The chaperone modulatory protein CbpM, from Pseudomonadaceae, poses a mixed chemical problem. The site is a helical surface rich in glutamates, interrupted by hydrophobic patches and bordered by loops. An antibody that covers the greasy parts also strips water from nearby charges, which then need new partners.

The target sequence is: MSSVYISFSELCQCVSMSEAQVMDLVEQGVLRPETGVQREEWRFSHIALTVVGRAERLHHQLSVDWADMPLVLELLEELTELRAENSMLKQRLNRFLVDEN

The starting antibody Fv is: VH: QVQLVQSGAEVKKPGASVKVSCKASGYSFNFGAVNWMRQAPGQGLEWMGWIFTLSGRITYADKFQGRVTFTLDTSISTAYMELSRLRSDDTAVYYCARGNGYDGTRALDYWGQGTLVTVSS VL: DVVMTQSPLSLPVTLGQPASISCRSSQSLLLDNGYSYLHWYLQKPGQSPQLLIYLASYRASGVPDRFSGSGSGTDFTLKISRVEAEDVGVYYCMQGLVTPYTFGQGTKLEIK

Predicted structure:
């Protein structure tokens, strides 16, 4: 059921992190609940699990401190933006080259 | 509980500047981006640019480059958009919106109420 | 800039009937992570836009299930299975892949 939402405490259990650690990620914008106003009402999608999983791997595999995680994730997001733009520019150049042939 | 509250309507003459504020509450302001859009009367939406609240990284849409400035006051969770050398065709409702968190969606999930800026000679 | 083209621009619909809005981008919005960066917004009369659908097919918080999005790459569709009076307004698609982010022209949905 990939579209099923999970609660805040279920998210903590899935990623093997403390509530305080997950709450820090929400406060810093790493996680955004799909629905819910108050914490006990929050629901998260599987996209949230992917983001937290990436943060957890960076922490354990590359020793990125939780305090630095928001900056690292923002840099990775900027890389995604640049790669998308680069792909767009290459696509436009390839169309030009194909059309001349 | 996420809210973006914008400053009130403004009437300006051509050549003046306007500064619109966008105060955030109900979430951590030190993440993602604040986006700015405008909508001329009876027209569609136009993206003006964004500012990332943690790094201060800014992108302006080319159309506004040189006339628009985004700033932040993180101590009061507020973003600002200043548009200079106003022309009559800058008459529009200006919106701020929250977007581009680390979830990668780039969707604008919460919008301010809009600020009408009227430029008349 | 990526050009976003909506059709129709005006959509009169009988209450309770389905509605469909098309959005086409001038280039693919599909990234190699499998997502198409296409979002739908509704601006009800006198209100700010509100997010309806993100990443082509995911409903935003609080959006009724009569709204659905589909499509990938360059061609996208928003469907309303049964139009209600509260659905009146202007619908915009937006691409969120490359700056500047760009909107379609808007589709004004009205009840006949």

All structures and effects on binding here are computed, drawn from a prediction model's assessment of the interface rather than from measurement. Numbering runs sequentially along each chain, and each trial modifies the best design so far, called the parent.

Trial 1. Heavy-chain R106 forms a salt bridge with target E77, and light-chain Y54 rests against target I47. What follows from R to Q at position 106 together with Y to N at position 54?

Result: The variant is a far poorer predicted binder, and the starting design remains the parent. The model cannot place it reliably on the target. Losing the charge pair, the aromatic cover or both could be responsible.

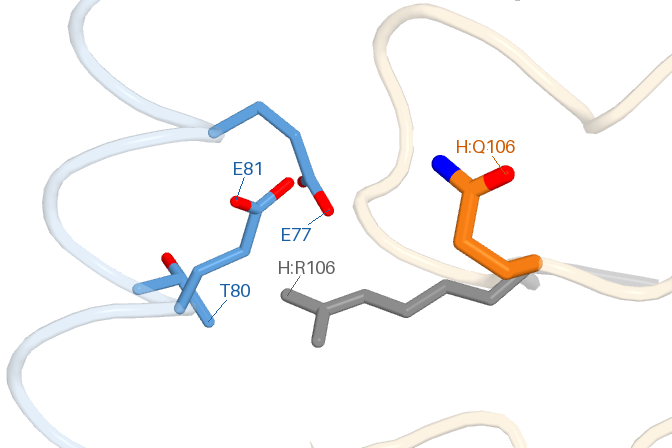
Heavy-chain R to Q at position 106 is overlaid on the parent's pose, with the old side chain gray, the new one orange and target E77, T80 and E81 blue. Here and below, any dashes link polar atoms that lie close in one sampled model; the discussion ignores those that don't recur across predictions.

Trial 2. Light-chain Q27, in CDR-L1, lies against target M88. How does Q to F at position 27 fare?

Result: It ranks higher and becomes the parent. The phenylalanine keeps the contact with target M88 and also reaches S87 and Q91. A flat, nonpolar ring probably covers the methionine better than a polar amide does.

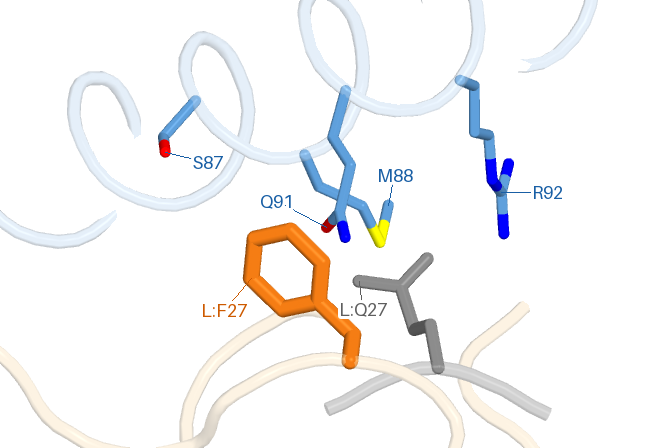
Light-chain Q to F at position 27 is shown with target S87, M88, Q91 and R92.

Trial 3. Heavy-chain T105, in CDR-H3, grazes target I47, while light-chain F27 covers the patch around target M88. What happens with T to P at position 105 and F to Q at position 27?

Result: The pair comes out far behind in the prediction and is dropped, with no dependable bound structure. Glutamine merely restores the starting residue, so the further damage probably comes from proline, which restricts the loop's backbone.

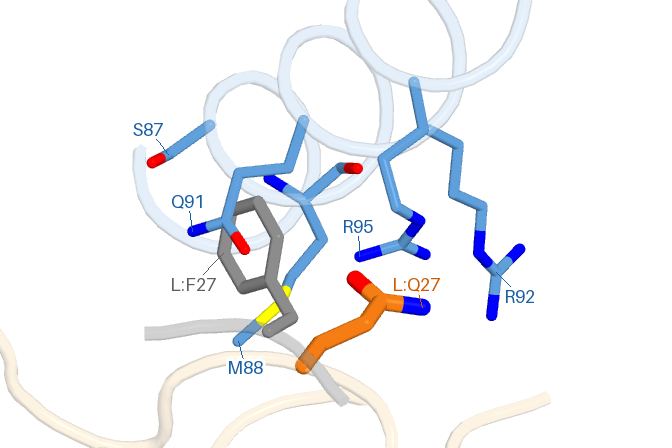
Light-chain F to Q at position 27 appears beside target S87, M88, Q91, R92 and R95.

Trial 4. Heavy-chain D109, in CDR-H3, has no lasting contact with the target. Does D to E at position 109 matter?

Result: The ranking is essentially unchanged, and the parent stays. The longer acid sits near the like charge of target E34. Heavy-chain N100 gains a hydrogen bond to that glutamate and light-chain R59 gains one to the backbone of target M1, while heavy-chain R98 leaves target R32. These effects may cancel.

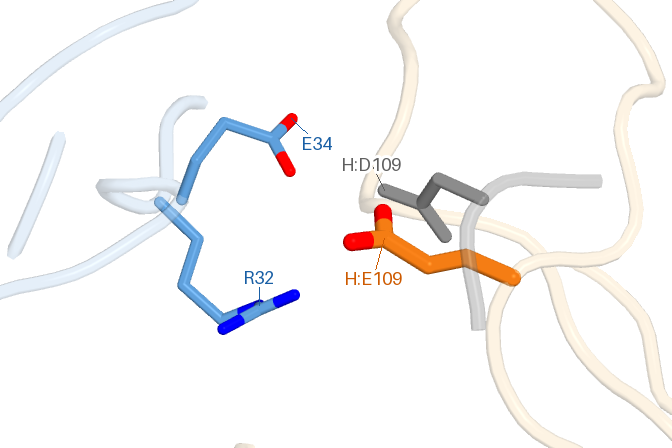
Heavy-chain D to E at position 109 is drawn with target R32 and E34.

Trial 5. Heavy-chain R57, in CDR-H2, forms salt bridges with target E78 and E81. What does R to T at position 57 do?

Result: The substitution is computed to be unfavorable and is not kept. Threonine only brushes target E74 and E78, and new contacts elsewhere, including light-chain T99 with target E81, do not compensate. This acidic stretch appears to prefer a long, positive side chain.

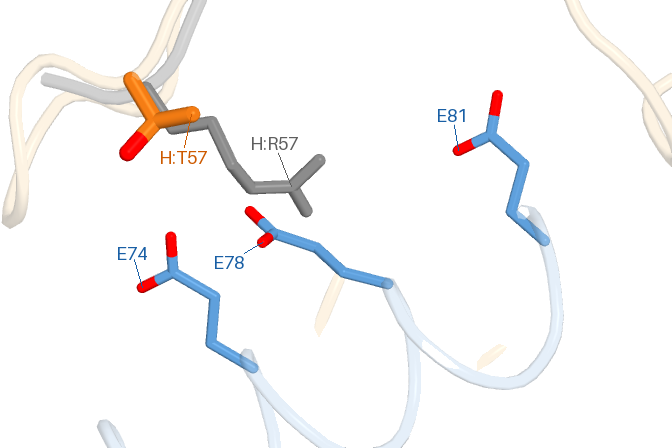
Heavy-chain R to T at position 57 is shown near target E74, E78 and E81.

Trial 6. Heavy-chain F31, in CDR-H1, sits against target G29 and R32. What comes of adding a hydroxyl, with F to Y at position 31?

Result: This is a better predicted binder and the new parent. Tyrosine contacts target G29, V30, P70 and E74 and hydrogen-bonds to the backbone of E74. The hydroxyl likely anchors the ring between the target's loop and helix.

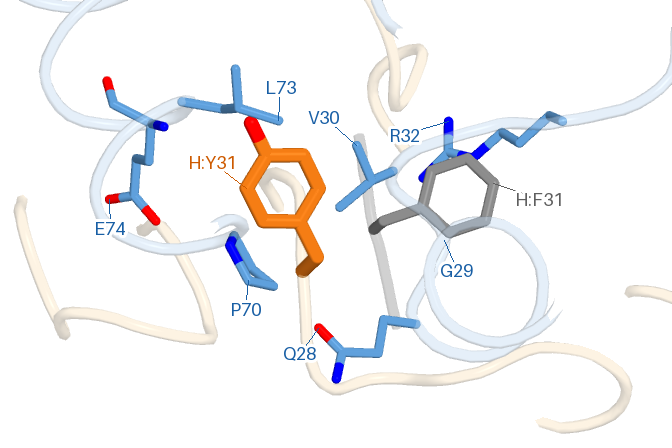
Heavy-chain F to Y at position 31 is seen among target G29, V30, R32, P70 and E74.

Trial 7. Heavy-chain G104 skims target E77, and light-chain S61, in CDR-L2, hydrogen-bonds to the backbone of target E34. How do G to V at position 104 and S to F at position 61 compare with the parent?

Result: They come out ahead in the prediction, and both are carried forward. Valine lightly touches target I47, R54 and E77. Phenylalanine lies against target Y5, E34, T35 and R43, and the backbones of light-chain F61 and R59 hydrogen-bond to target Y5. The added buried surface plausibly helps, though neither substitution is tested alone.

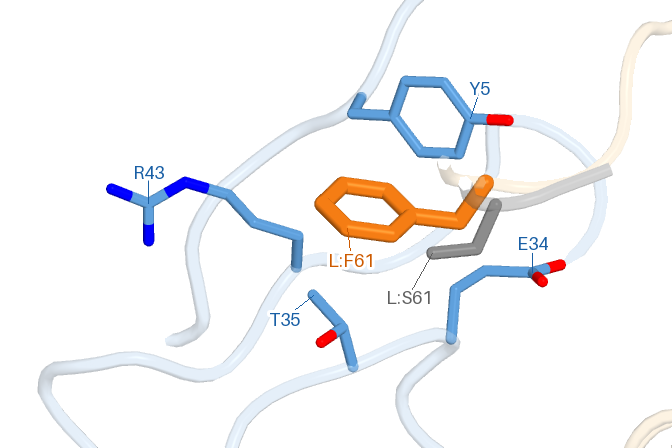
Light-chain S to F at position 61 is shown with target Y5, E34, T35 and R43, the old binder overlaid on the new pose.

Trial 8. Light-chain R59 touches target S2, hydrogen-bonds to the backbone of target M1 and uses its own backbone to bond with target S3 and Y5. What is the effect of R to K at position 59?

Result: The two rank about level, so arginine stays. Lysine loses target M1 and S2 but keeps the bonds made by its own backbone, suggesting that the side-chain contacts here contribute little.

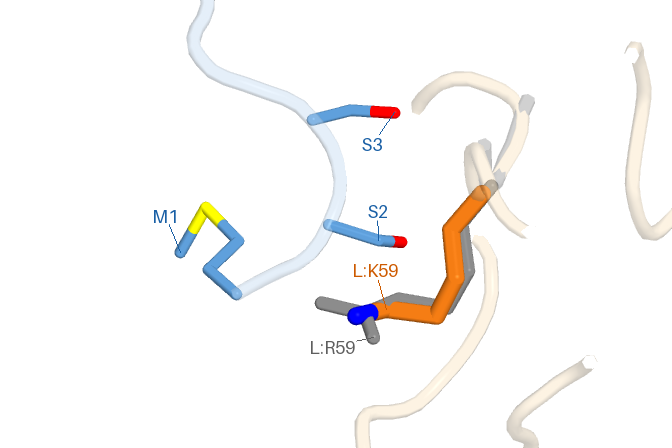
Light-chain R to K at position 59 appears with target M1, S2 and S3.

Trial 9. Heavy-chain R106 pairs with target E77, and light-chain F61 covers the patch around target Y5. What about R to A at position 106 with F to K at position 61?

Result: The variant ranks far lower and is discarded. Alanine makes no stable contact, and lysine retains only target Y5 and T35. The backbone bonds to target Y5 disappear, as does a salt bridge from heavy-chain R57 to target E74. Either weakened region could account for the fall.

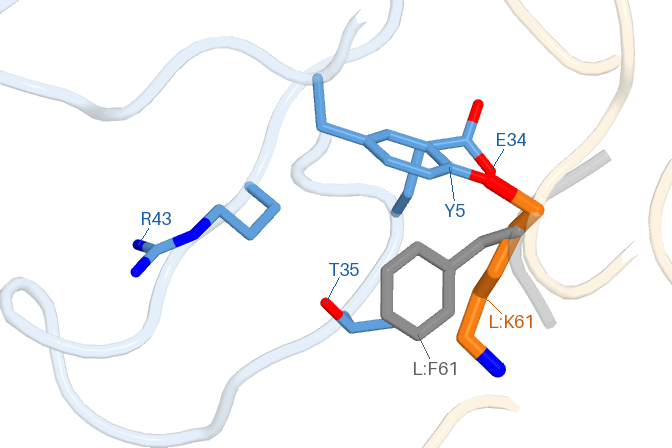
Light-chain F to K at position 61 is drawn beside target Y5, E34, T35 and R43.

Trial 10. In CDR-H3, heavy-chain G101 makes no consistent contact, while heavy-chain R106 still pairs with target E77. Where do G to L at position 101 and R to E at position 106 lead?

Result: The combination is computed to be strongly unfavorable, and the parent stands. No trustworthy pose emerges. An acid facing target E77 would be expected to repel it, and replacing glycine may separately strain the loop.

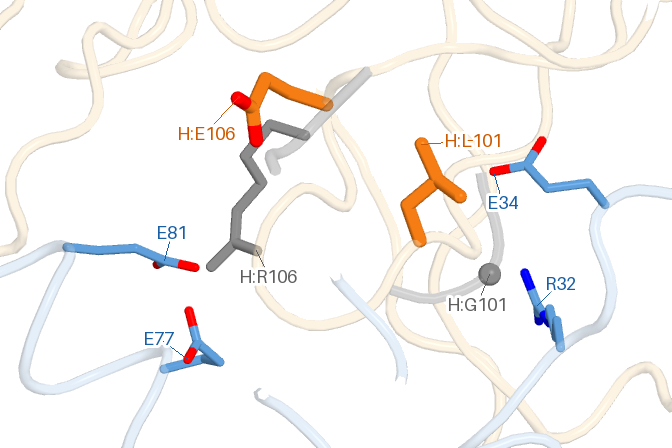
Heavy-chain G to L at position 101 and R to E at position 106 are overlaid on the parent's pose near target R32, E34, E77 and E81.

Trial 11. Light-chain F27 covers target S87, M88 and Q91, light-chain Y54 touches target I47 and hydrogen-bonds to S45, and light-chain R59 meets the target's N-terminus. How do F to M at position 27, Y to S at position 54 and R to F at position 59 fare?

Result: They make a poorer predicted binder and are set aside. Methionine keeps only target M88, serine scarcely reaches target I47, and phenylalanine preserves the backbone bonds to target S3 and Y5. Thinner packing where the original rings stood is a plausible cause, but the effects cannot be separated.

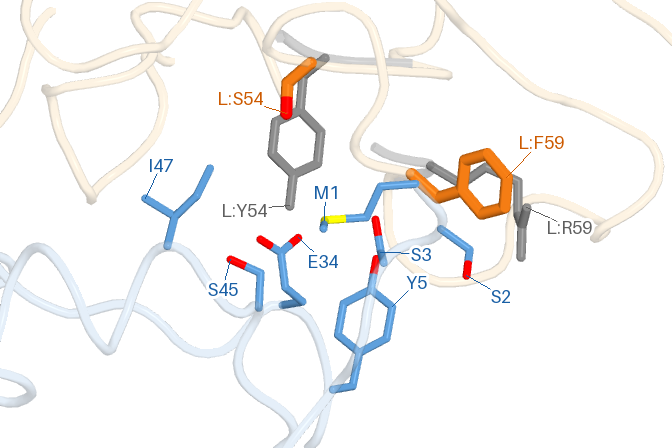
Light-chain R to F at position 59 and Y to S at position 54 are shown with target M1, S2, S3, Y5, S45 and I47.

Trial 12. Heavy-chain S28 hydrogen-bonds to the backbone of target E27, heavy-chain F29 has no regular target contact, and heavy-chain D103 grazes target R32. What follows from S to T at position 28, F to R at position 29 and D to N at position 103?

Result: The variant ranks higher, and all three substitutions enter the parent. Threonine and arginine make no lasting contact, and asparagine just brushes target E77, but the antibody shifts on the target. Heavy-chain Y31 and F52 now reach target E77, and the backbone of heavy-chain G32 bonds to target E74. Heavy-chain S55 loses its side-chain bond to target E74, and heavy-chain R57 its bridges to target E74 and E81. The new residues' own contacts do not explain the gain, which may be indirect.

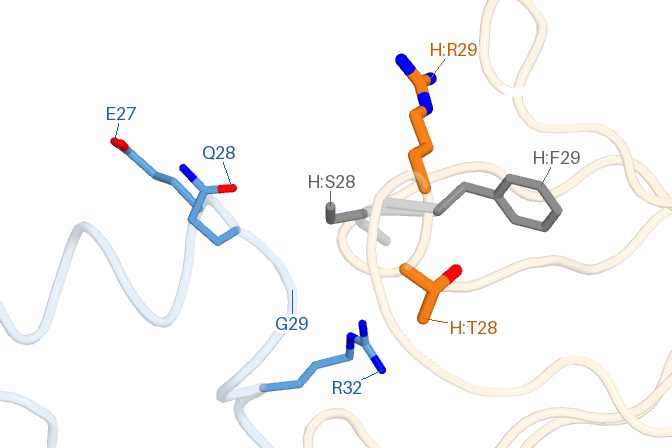
Heavy-chain S to T at position 28 and F to R at position 29 appear with target E27, Q28, G29 and R32.

Trial 13. Heavy-chain G32, in CDR-H1, now bonds to target E74 through its backbone. What does G to D at position 32 bring?

Result: It comes out behind in the prediction, so glycine stays. Aspartate forms a salt bridge with target R32, and some earlier charge pairs return, but the backbone bond is lost and heavy-chain Y31 gives up its hydrogen bonds to target E74 and E77. That network seems worth more than the added salt bridges.

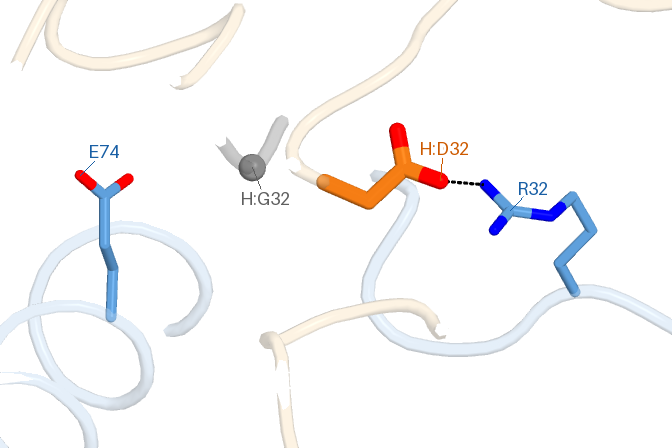
Heavy-chain G to D at position 32 is drawn with target R32 and E74.

Trial 14. Heavy-chain F52 lies across target E74, E77 and E78. Heavy-chain Y102 nestles among target V30, V51, R54, L73 and E77, hydrogen-bonding to R54 and, backbone to backbone, to V30. What happens with F to R at position 52 and Y to W at position 102?

Result: Predicted binding is far poorer, and neither is kept. Arginine gains a salt bridge with target E81, but tryptophan loses target V51, R54 and the backbone bond to V30. Heavy-chain Y31 also loses its hydrogen bonds. The larger ring may fit badly, although the arginine could share the blame.

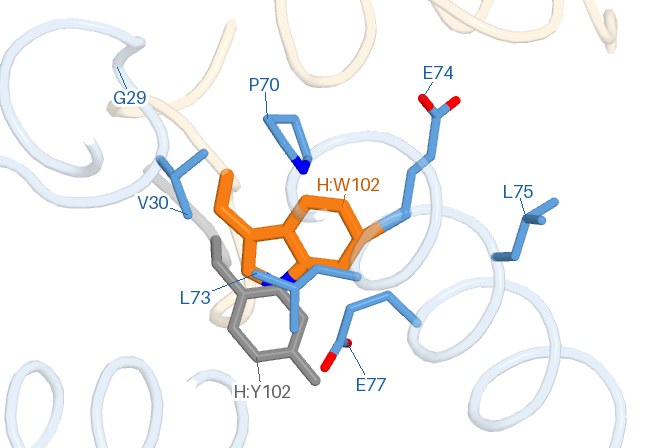
Heavy-chain Y to W at position 102 is seen among target V30, P70, L73, E74 and E77.

Trial 15. Heavy-chain G32 bonds to target E74, heavy-chain R106 now rests on target T80 and bonds to its backbone, and light-chain F61 covers target Y5, E34 and T35. How do G to L at position 32, R to M at position 106 and F to L at position 61 rank?

Result: They rank far below the parent, which is retained. With no credible bound structure, the cause is uncertain. Crowding at position 32, a lost polar group at 106 and reduced cover at 61 are all candidates.

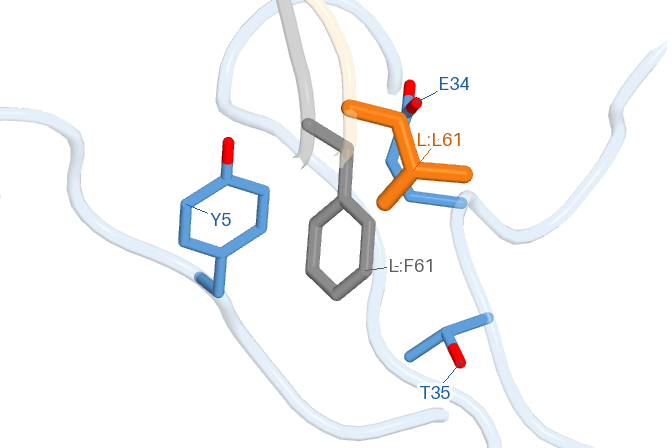
Light-chain F to L at position 61 is overlaid on the parent's pose beside target Y5, E34 and T35.

Trial 16. Heavy-chain F52 spans target E74, E77 and E78, the backbone of heavy-chain S55 bonds to target E74, and heavy-chain V104 leans on target I47. What about F to Y at position 52, S to T at position 55 and V to T at position 104?

Result: The set is computed to be highly unfavorable and is dropped. Heavy-chain T55 adds a hydrogen bond to target E74, but the tyrosine touches only that glutamate, and heavy-chain T104 leaves target I47. Heavy-chain Y31 also slips off target V30 and E74. The extra polarity apparently fails to repay the lost packing.

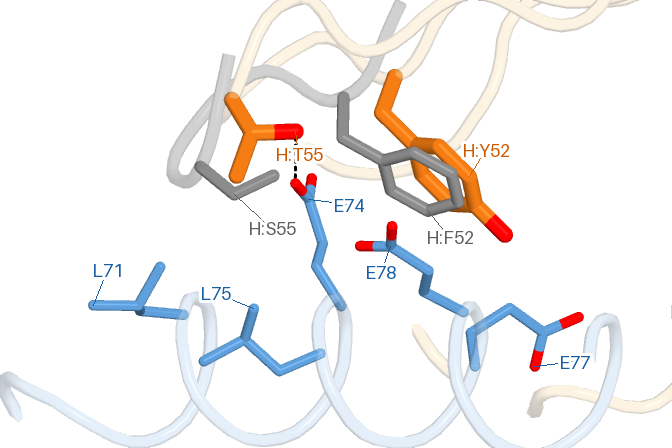
Heavy-chain F to Y at position 52 and S to T at position 55 are shown with target L71, E74, L75, E77 and E78.

Trial 17. Heavy-chain W50 presses against target E81, and heavy-chain N100 hydrogen-bonds to target R32 and E34. What comes of W to H at position 50 and N to A at position 100?

Result: The variant is a poorer predicted binder, so the parent holds. Histidine hardly reaches target E81, and alanine only grazes target R32. Contacts also rearrange around heavy-chain Y31 and Y102. Both replacements may simply be too small for their sites.

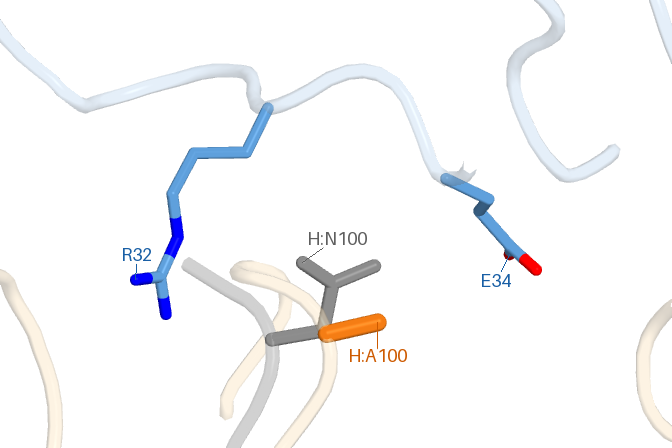
Heavy-chain N to A at position 100 appears beside target R32 and E34.

Trial 18. Heavy-chain T28 has no stable contact, the backbone of heavy-chain S55 bonds to target E74, and heavy-chain Y102 sits among target V30, V51, R54, L73 and E77. Where do T to V at position 28, S to G at position 55 and Y to R at position 102 lead?

Result: They come out far behind in the prediction and are not adopted. The model finds no convincing placement. A charge among the nonpolar neighbors of position 102 may be costly, and glycine may loosen CDR-H2.

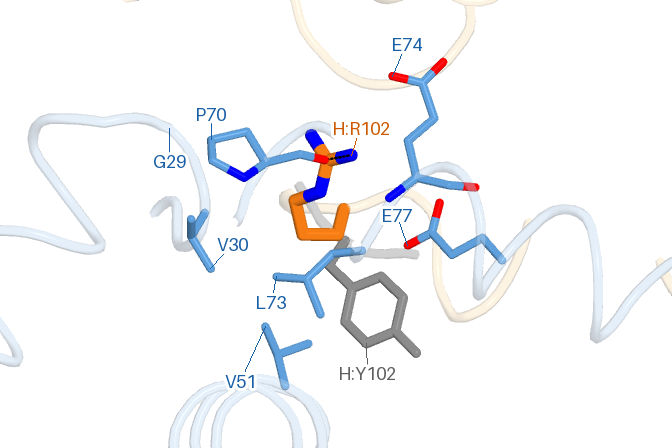
Heavy-chain Y to R at position 102 is drawn with target V30, V51, L73, E74 and E77.

The best design is the one from trial 12, which ranks far above the start and has a confidently predicted interface. It carries the new heavy-chain residues T28, R29, Y31, N103 and V104, plus light-chain F27 and F61.

Its sequence is: VH: QVQLVQSGAEVKKPGASVKVSCKASGYTRNYGAVNWMRQAPGQGLEWMGWIFTLSGRITYADKFQGRVTFTLDTSISTAYMELSRLRSDDTAVYYCARGNGYNVTRALDYWGQGTLVTVSS VL: DVVMTQSPLSLPVTLGQPASISCRSSFSLLLDNGYSYLHWYLQKPGQSPQLLIYLASYRAFGVPDRFSGSGSGTDFTLKISRVEAEDVGVYYCMQGLVTPYTFGQGTKLEIK

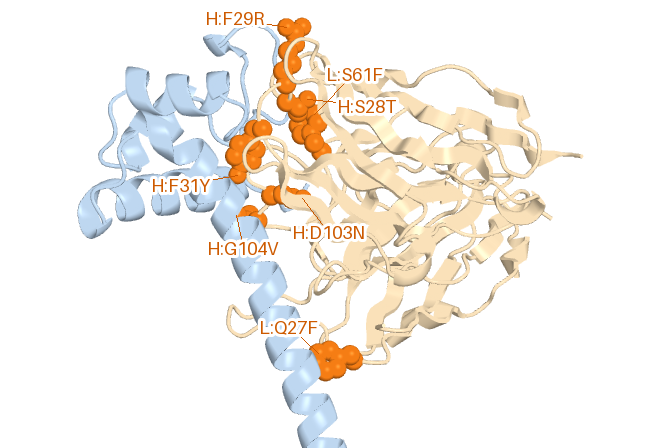
The final complex is shown with the target pale blue, the binder pale orange and side chains that differ from the start as orange spheres.

The predictions favor a binder that lays aromatic rings on this target and gives its glutamates well-placed partners. Single substitutions supply the clearest evidence: tyrosine at heavy-chain 31 for packing and hydrogen bonds near target E74, glycine over aspartate at heavy-chain 32, arginine at heavy-chain 57 facing target E78, and phenylalanine at light-chain 27 over target M88.

Combined substitutions suggest, less firmly, keeping heavy-chain W50 and F52 against the acidic helix, heavy-chain Y102 among target V30, V51 and L73, and polar heavy-chain N100 beside target R32 and E34. They also support hydrophobic cover for target I47 from heavy-chain V104 and light-chain Y54, and for target Y5 from light-chain F61. Every variant lacking heavy-chain R106 ranks far lower, though each has other changes too. Conservative swaps at heavy-chain 109 and light-chain 59 make little computed difference. The predictions argue against shrinking the contact rings, placing proline at heavy-chain 105, and gaining salt bridges at the expense of the hydrogen bonds around target E74.